The target is a DUF3775 domain-containing protein from Rhodobacterales, or possibly one domain of it: MLAISSDKIAEVIILARELDRAENELDGFVNQLTGEEQIALVAVFWIGRGSFDASELAEAQQTAAREATTPTASYLKGSPHLADHLESGMEALGLNPTDAEEDLL

The starting design is a 77-residue minibinder: MSEEEIKKELEKLDGLDRAIIRRAARLLKILLFDEDVEDAEKKAKLARKVVRIIRGEEGNDITYLILAYLLRKERER

Predicted structure:
């Protein structure tokens, strides 16, 4: 079960697409997430990037929880294509991306 | 670049990046040396996965040295 809602992932996607103007908002939004939500966010990103398959969600979350050494917001901001990978990860997990209702139809 | 220098570069990485490179090394070991993965199409899929991980890290020469080091360590187990 994924601790972070699709609405919160979608908010991160929106902020990441406007990072030149919304960096402080992205930092604040991610930093106010619970530790479990931050772990889930990293796992969704990794799945979208192809580092883990969607079937490996639990392993991705356990790895992120065990191995994190810097703030999650800093890791994600330094990661190329953050928004696209989060979108792809939501799709792979069968979540409701911001504008992709057809994935459910 | 010496093995000690490579280990230091590995330790400088964020823990999340280090975990992903280790995963790439494990997958590469399977690709190259696991006799159960004989099907060329399965090998190609695994190779694409390793390449995706490396490209997602936006790797440089040091990234590849770290990967080679980790692959050798996986084989010594």
């Amino acid at each position: 079960m994924l601790a972070i809602s699709s609405d919160k992932i979608a908010e991160v996607i929106i902020l990441a697409r406007e990072l030149d103007r919304a960096e402080n908002e992205l930092d604040g939004f991610v930093n106010q997430l619970t530790g479990e939500e931050q772990i889930a966010l990293v796992a969704v990103f990794w799945i979208g990037r192809g580092s883990f398959d969607a079937s490996e969600l639990a392993e991705a979350q356990q790895t992120a929880a065990r191995e994190a050494t810097t703030p999650t917001a800093s890791y994600l901001k330094g990661s190329p294509h953050l928004a696209d990978h989060l979108e792809s990860g939501m799709e792979a997990l069968g979540l409701n991306p911001t504008d992709a209702e057809e994935d459910l139809l | 670049m010496s093995e000690e220098e490579i280990k230091k570069e590995l330790e400088k990485l964020d823990g999340l990046d280090r975990a992903i490179i280790r995963r790439a090394a494990r997958l590469l070991k399977i690709l190259l040396f696991d006799e159960d993965v004989e099907d060329a199409e399965k090998k190609a899929k695994l190779a694409r996965k390793v390449v995706r991980i490396i490209r997602g890290e936006e790797g440089n020469d040091i990234t590849y040295l770290i990967l080679a080091y980790l692959l050798r360590k996986e084989r010594e187990r």

The site on the target combines a largely nonpolar patch (Val42, Trp46, Phe52, Ala64, Ala68, Tyr75) with an acidic edge (Asp53, Glu56, Glu59), the basic Arg49, and a loop bearing Thr69 and Thr70. The binder meets it with its second and third helices and adjoining loops. All structures and binding outcomes here are computed, not measured. Each design is compared with its parent, the best design up to that point.

With Asp14→Ser and Arg18→Asn, the predicted affinity for the target falls sharply. No reliable complex emerges. In the parent, the binder's loop residue Asp14 hydrogen-bonds to target Thr69 and Thr70, while Arg18 only grazes Thr69. Serine may be too short to keep those bonds, but either swap could be responsible.

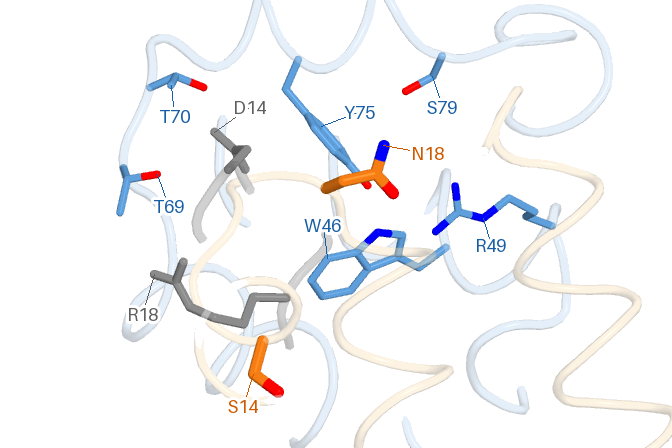
Asp14→Ser and Arg18→Asn are overlaid on the parent's pose near target Thr69 and Thr70, with old side chains gray, new ones orange and target residues blue. Throughout, dashed lines are the polar contacts of just the one model drawn; the text counts only contacts that most of the models share.

Together, Arg23→Ile and Ile53→Leu render the binder far less sticky in the model. Its placement becomes uncertain. Arg23, on the second helix, normally forms salt bridges with target Glu56 and Glu59, hydrogen-bonds to the Ser51 backbone and lies against Phe52. Isoleucine can supply none of the polar bonds. The other swap reshapes a third-helix side chain that rests on target Ser51.

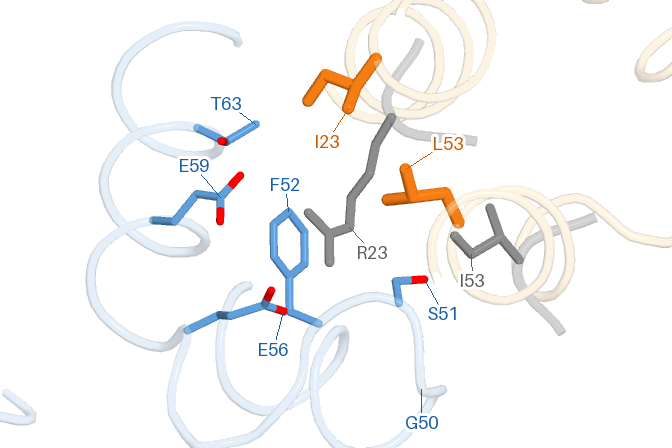
Arg23→Ile and Ile53→Leu are shown with target Ser51, Phe52, Glu56 and Glu59.

For the Arg23→Thr variant, the interface is predicted to bind much worse. Again no dependable pose is found. Threonine is polar, but probably lacks the reach and positive charge needed to engage the target's two glutamates.

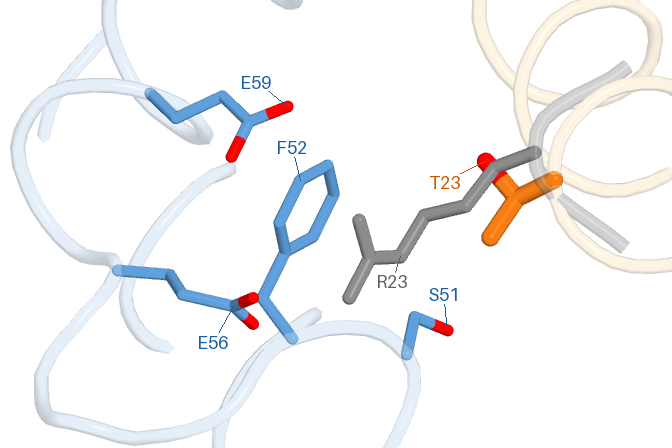
Arg23→Thr is overlaid on the parent's pose beside target Ser51, Phe52, Glu56 and Glu59.

With Arg18→Met, the computed affinity falls. This second-helix position loses its faint touch on target Thr69, although binder Ile20 gains contact with target Ser51 and binder Arg52 pairs with target Asp53. The contacts do not explain the decline; removing a positive charge near an acidic target may contribute.

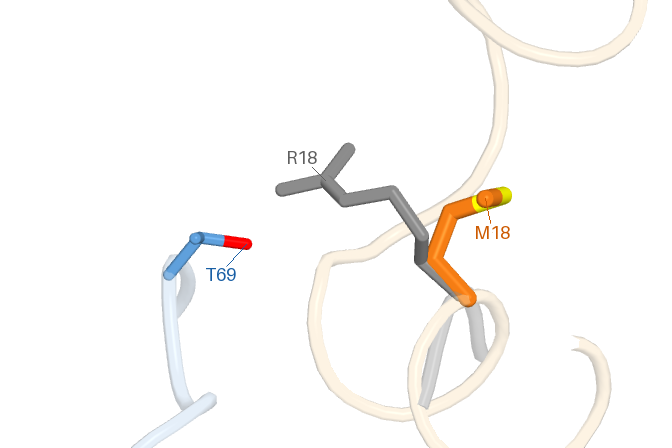
Arg18→Met is shown beside target Thr69.

On its own, Arg23→Ile leaves the binder much less sticky in the prediction. The complex is poorly defined even with binder Ile53 intact, so losing the arginine is enough. A branched hydrocarbon evidently cannot stand in for a group that bonds to both the target's carboxylates and its backbone.

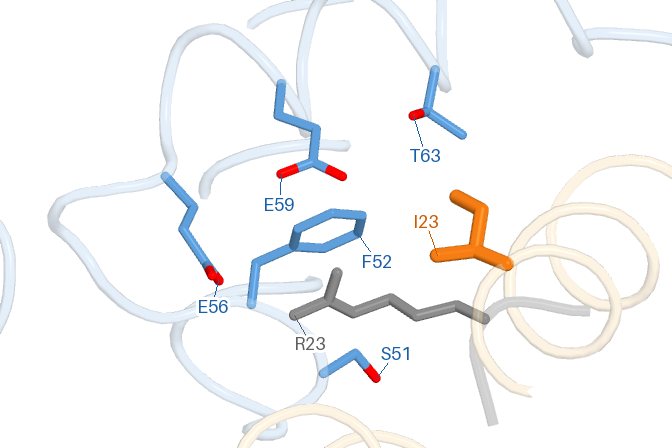
Arg23→Ile is shown with target Ser51, Phe52, Glu56 and Glu59.

For the Gly56→Gln variant, the modelled interface binds about as well as before. At this third-helix position, glycine just brushes target Arg49 and Pro80, whereas glutamine lies against Arg49. Meanwhile binder Glu57 loses its salt bridge to that arginine and binder Glu58 leaves Pro80. Gain and losses may cancel, and the parent stays.

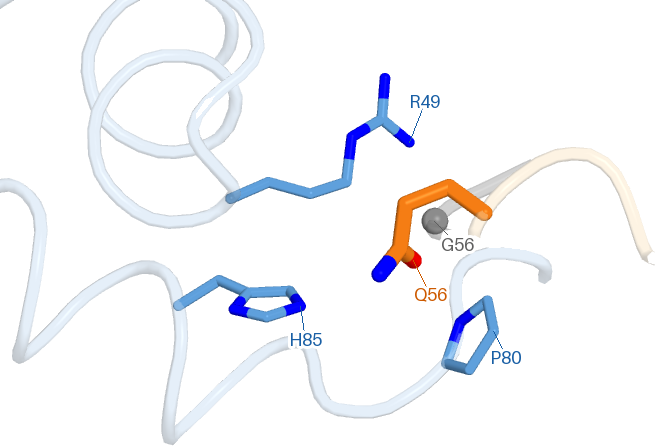
Gly56→Gln is shown near target Arg49 and Pro80.

With Gly15→Ser and Asp17→Phe, the expected affinity drops steeply. The binder finds no convincing position. Early in the parent's second helix, Gly15 makes a backbone hydrogen bond to target Thr69, and Asp17 sits at the fringe of target Tyr75. Added bulk at either place could disturb the approach, but the effects cannot be separated.

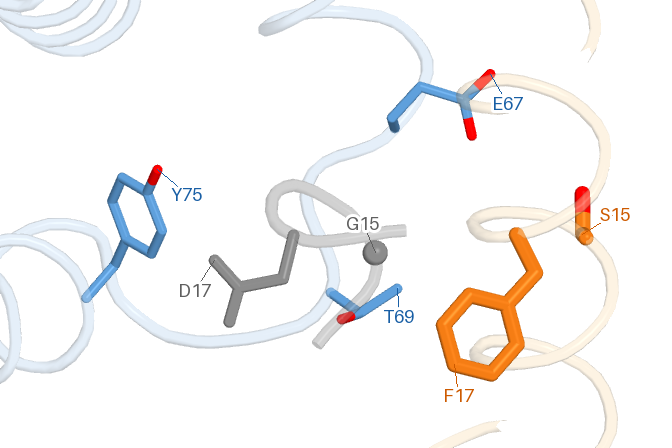
Gly15→Ser and Asp17→Phe are overlaid on the parent's pose near target Glu67, Thr69 and Tyr75.

The pair Gly15→Asn and Arg23→Asp makes the modelled binder less sticky. Asp23 has no lasting contact, as expected for a short acid facing target glutamates. Asn15 hydrogen-bonds to target Glu67 and rests on Thr69, and binder Asp17 picks up target Arg49 and Tyr75, while binder Asp14, Lys49 and Ile53 each lose a contact. The new bonds may explain why the decline is milder than with the earlier replacements of Arg23.

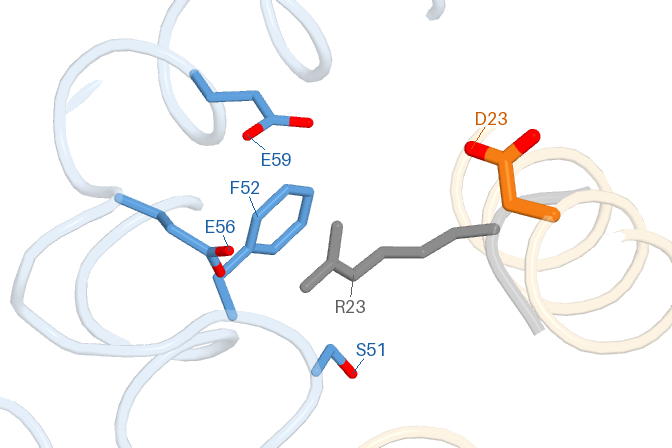
Arg23→Asp is shown with target Ser51, Phe52, Glu56 and Glu59.

For the variant with Arg18→Tyr and Glu57→Asp, the interface is computed to bind worse. Tyr18 makes no consistent contact. In the loop after the third helix, the shorter Asp57 trades the salt bridge with target Arg49 for a hydrogen bond to His81, and binder Asp14 loses its bond to target Thr69. The result resembles that of Arg18→Met, though either swap may contribute.

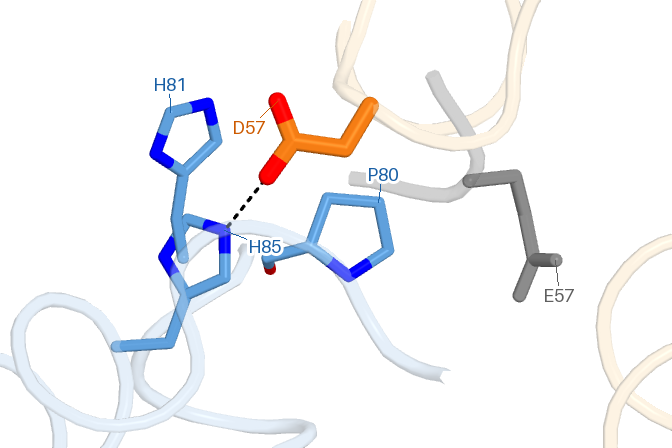
Glu57→Asp is shown near target Pro80 and His81, with the parent overlaid on the new pose.

With Leu16→Pro and Arg52→Glu, the predicted affinity falls a long way. No credible pose remains. Binder Leu16 normally nestles among target Val42, Trp46, Ala64, Glu67, Ala68 and Tyr75; proline would fill less of that space and could distort the second helix. The charge reversal at binder Arg52, which only skims target Arg49, may add to the loss.

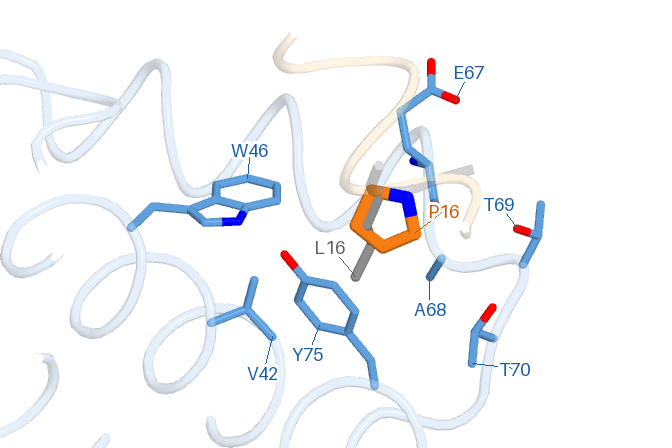
Leu16→Pro is shown among target Val42, Trp46, Glu67, Ala68 and Tyr75.

Asp17→Leu renders the binder far less sticky in the calculation. The pose becomes unreliable, which the aspartate's marginal contact with target Tyr75 hardly explains. Since the design containing Phe17 fares similarly, this position may need a small polar or acidic group.

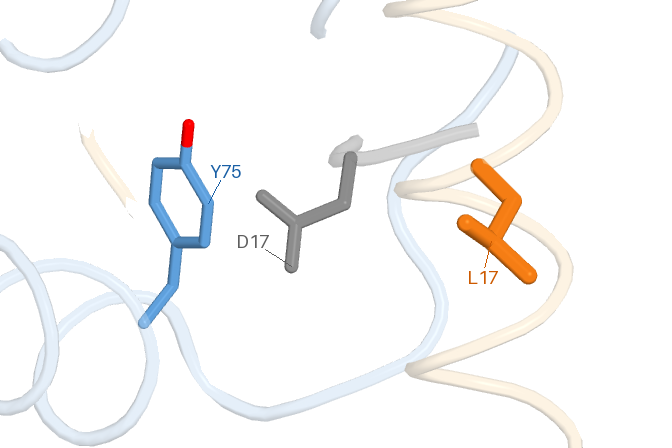
Asp17→Leu is overlaid on the parent's pose beside target Tyr75.

For the Glu57→Phe variant, the interface is predicted to bind better. The phenylalanine gives up the salt bridge to target Arg49 and scarcely touches it. Instead, binder Asp17 pairs with Arg49 and hydrogen-bonds to target Tyr75, while binder Asp14 shifts its packing from Thr70 to Tyr75. Removing a competing acid may favor this arrangement, although the same Asp17 bonds appear in the Gly15→Asn and Arg23→Asp design, so they guarantee no gain. This design becomes the parent.

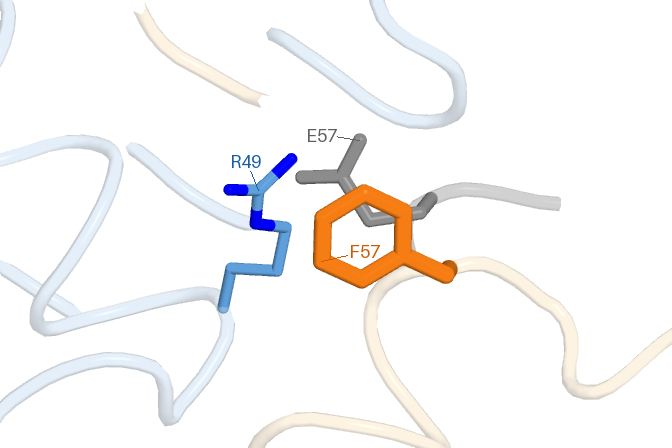
Glu57→Phe is shown beside target Arg49.

With Leu16→Pro and Lys49→Pro, the modelled affinity plunges. The complex cannot be placed with confidence. The swaps remove both the leucine from the nonpolar patch and the third-helix lysine that bridges to target Asp53 and Glu56. Prolines in two helices may also compromise the binder's fold.

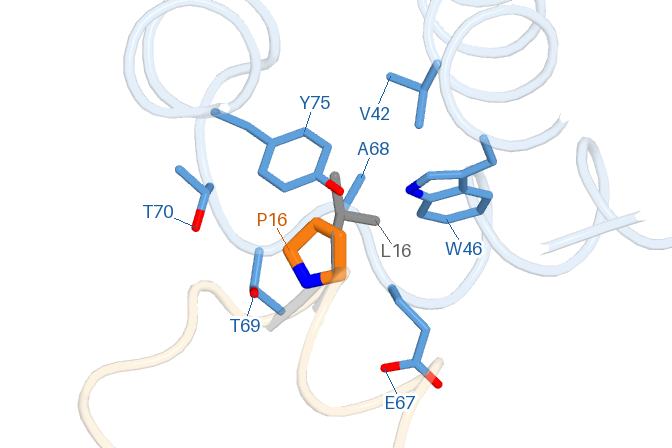
Leu16→Pro is shown with target Trp46, Glu67, Ala68 and Tyr75.

Lys12→Asn with Leu16→Trp makes the binder less sticky, according to the model. Position 12, in the first helix, has no stable contact before or after. Trp16 keeps most of the leucine's partners, reaches target Val42 and hydrogen-bonds to Thr70, but loses Glu67. The large ring may fit less comfortably despite its added contacts, though an indirect effect of Asn12 is possible.

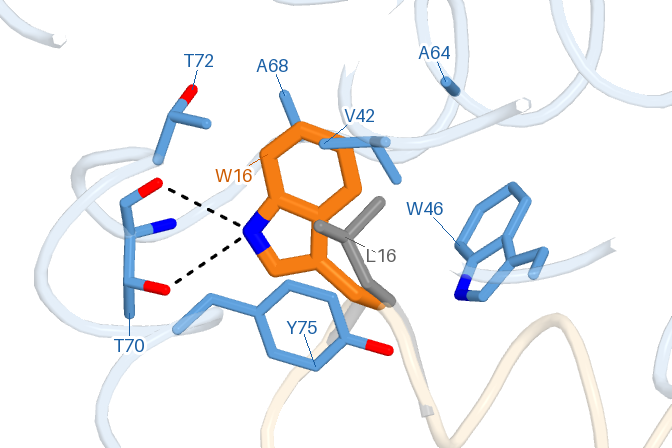
Leu16→Trp is shown among target Val42, Trp46, Ala64, Thr70 and Tyr75.

For the Lys49→Arg variant, the computed interface binds far worse. The binder's new arginine keeps the salt bridge to target Glu56 but not the one to Asp53. Charge is conserved, so the compact tip of lysine probably suits this spot better than a broad guanidinium group.

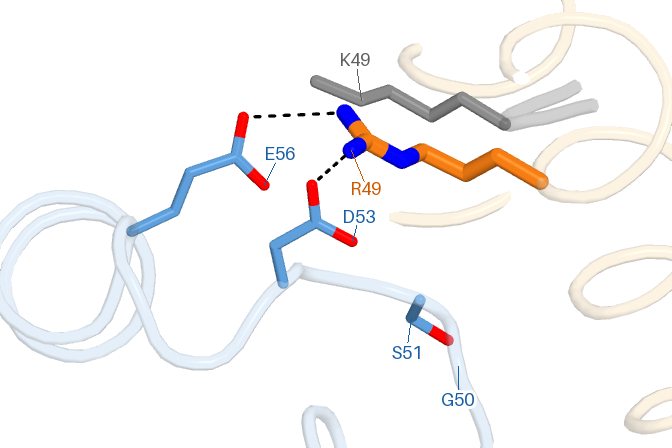
Lys49→Arg is shown with target Asp53 and Glu56.

With Asp14→Ile and Lys49→Tyr, the expected affinity falls heavily. Ile14 lies against target Thr70 and Tyr75 but cannot hydrogen-bond to the threonine. Tyr49 offers one hydrogen bond to target Glu56 in place of both salt bridges, and binder Leu16 slips off target Ala68. Weakened polar anchoring at both ends of the interface is a plausible cause.

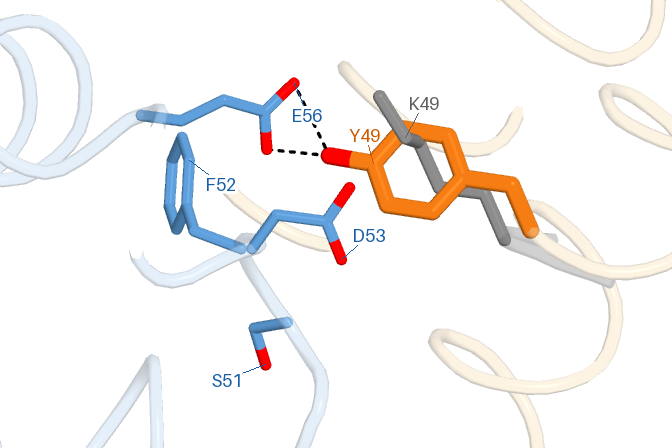
Lys49→Tyr is shown with target Asp53 and Glu56.

Lys8→Arg and Ala68→Met together render the binder stickier in the prediction. These positions lie in the binder's first and fourth helices, and neither has steady contact with the target before or after. The contacts therefore leave the gain unexplained; an effect on the binder's own fold is conceivable, but neither swap can be credited alone. Both are kept.

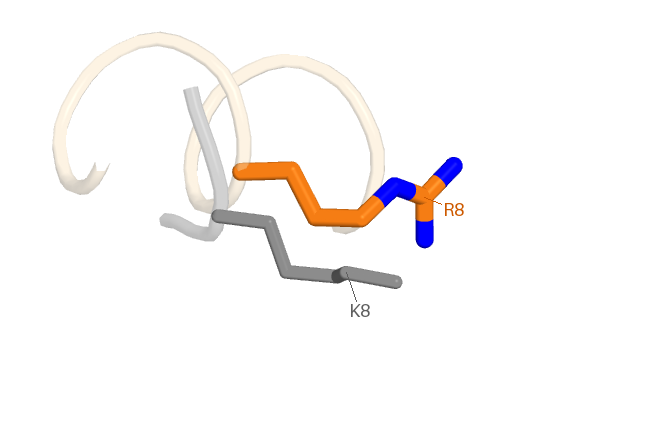
Lys8→Arg is shown, with no target residue near enough to draw.

This last design is the best overall. It carries Lys8→Arg, Glu57→Phe and Ala68→Met, has a confidently modelled interface, and is predicted to bind far better than the start. Its sequence is: MSEEEIKRELEKLDGLDRAIIRRAARLLKILLFDEDVEDAEKKAKLARKVVRIIRGFEGNDITYLILMYLLRKERER

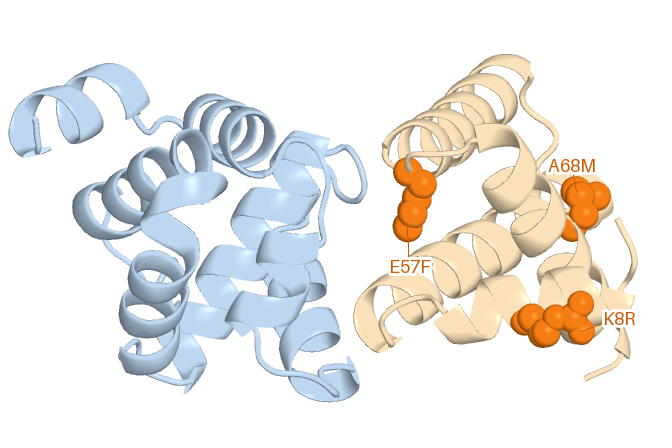
The final complex shows the target in pale blue and the binder in pale orange, with side chains that differ from the start as orange spheres.

For this target, the predictions favor a compact nonpolar center flanked by well-placed charges. Binder Leu16 and Ile20 cover the patch around target Trp46, with leucine apparently a better size than tryptophan at position 16. The acidic edge calls for binder Arg23, reaching target Glu56, Glu59 and the Ser51 backbone, and for binder Lys49, which even arginine does not replace. In the final complex that lysine pairs with Glu56, while binder Arg52 takes up target Asp53.

On the other flank, the models favor small acids: binder Asp14 against target Thr70, and binder Asp17 against target Arg49 and Tyr75. They also prefer arginine at binder position 18 and phenylalanine over glutamate at 57, though neither makes much contact. They argue against short or uncharged residues at 23, hydrophobic ones at 17, and probably prolines in the binding helices.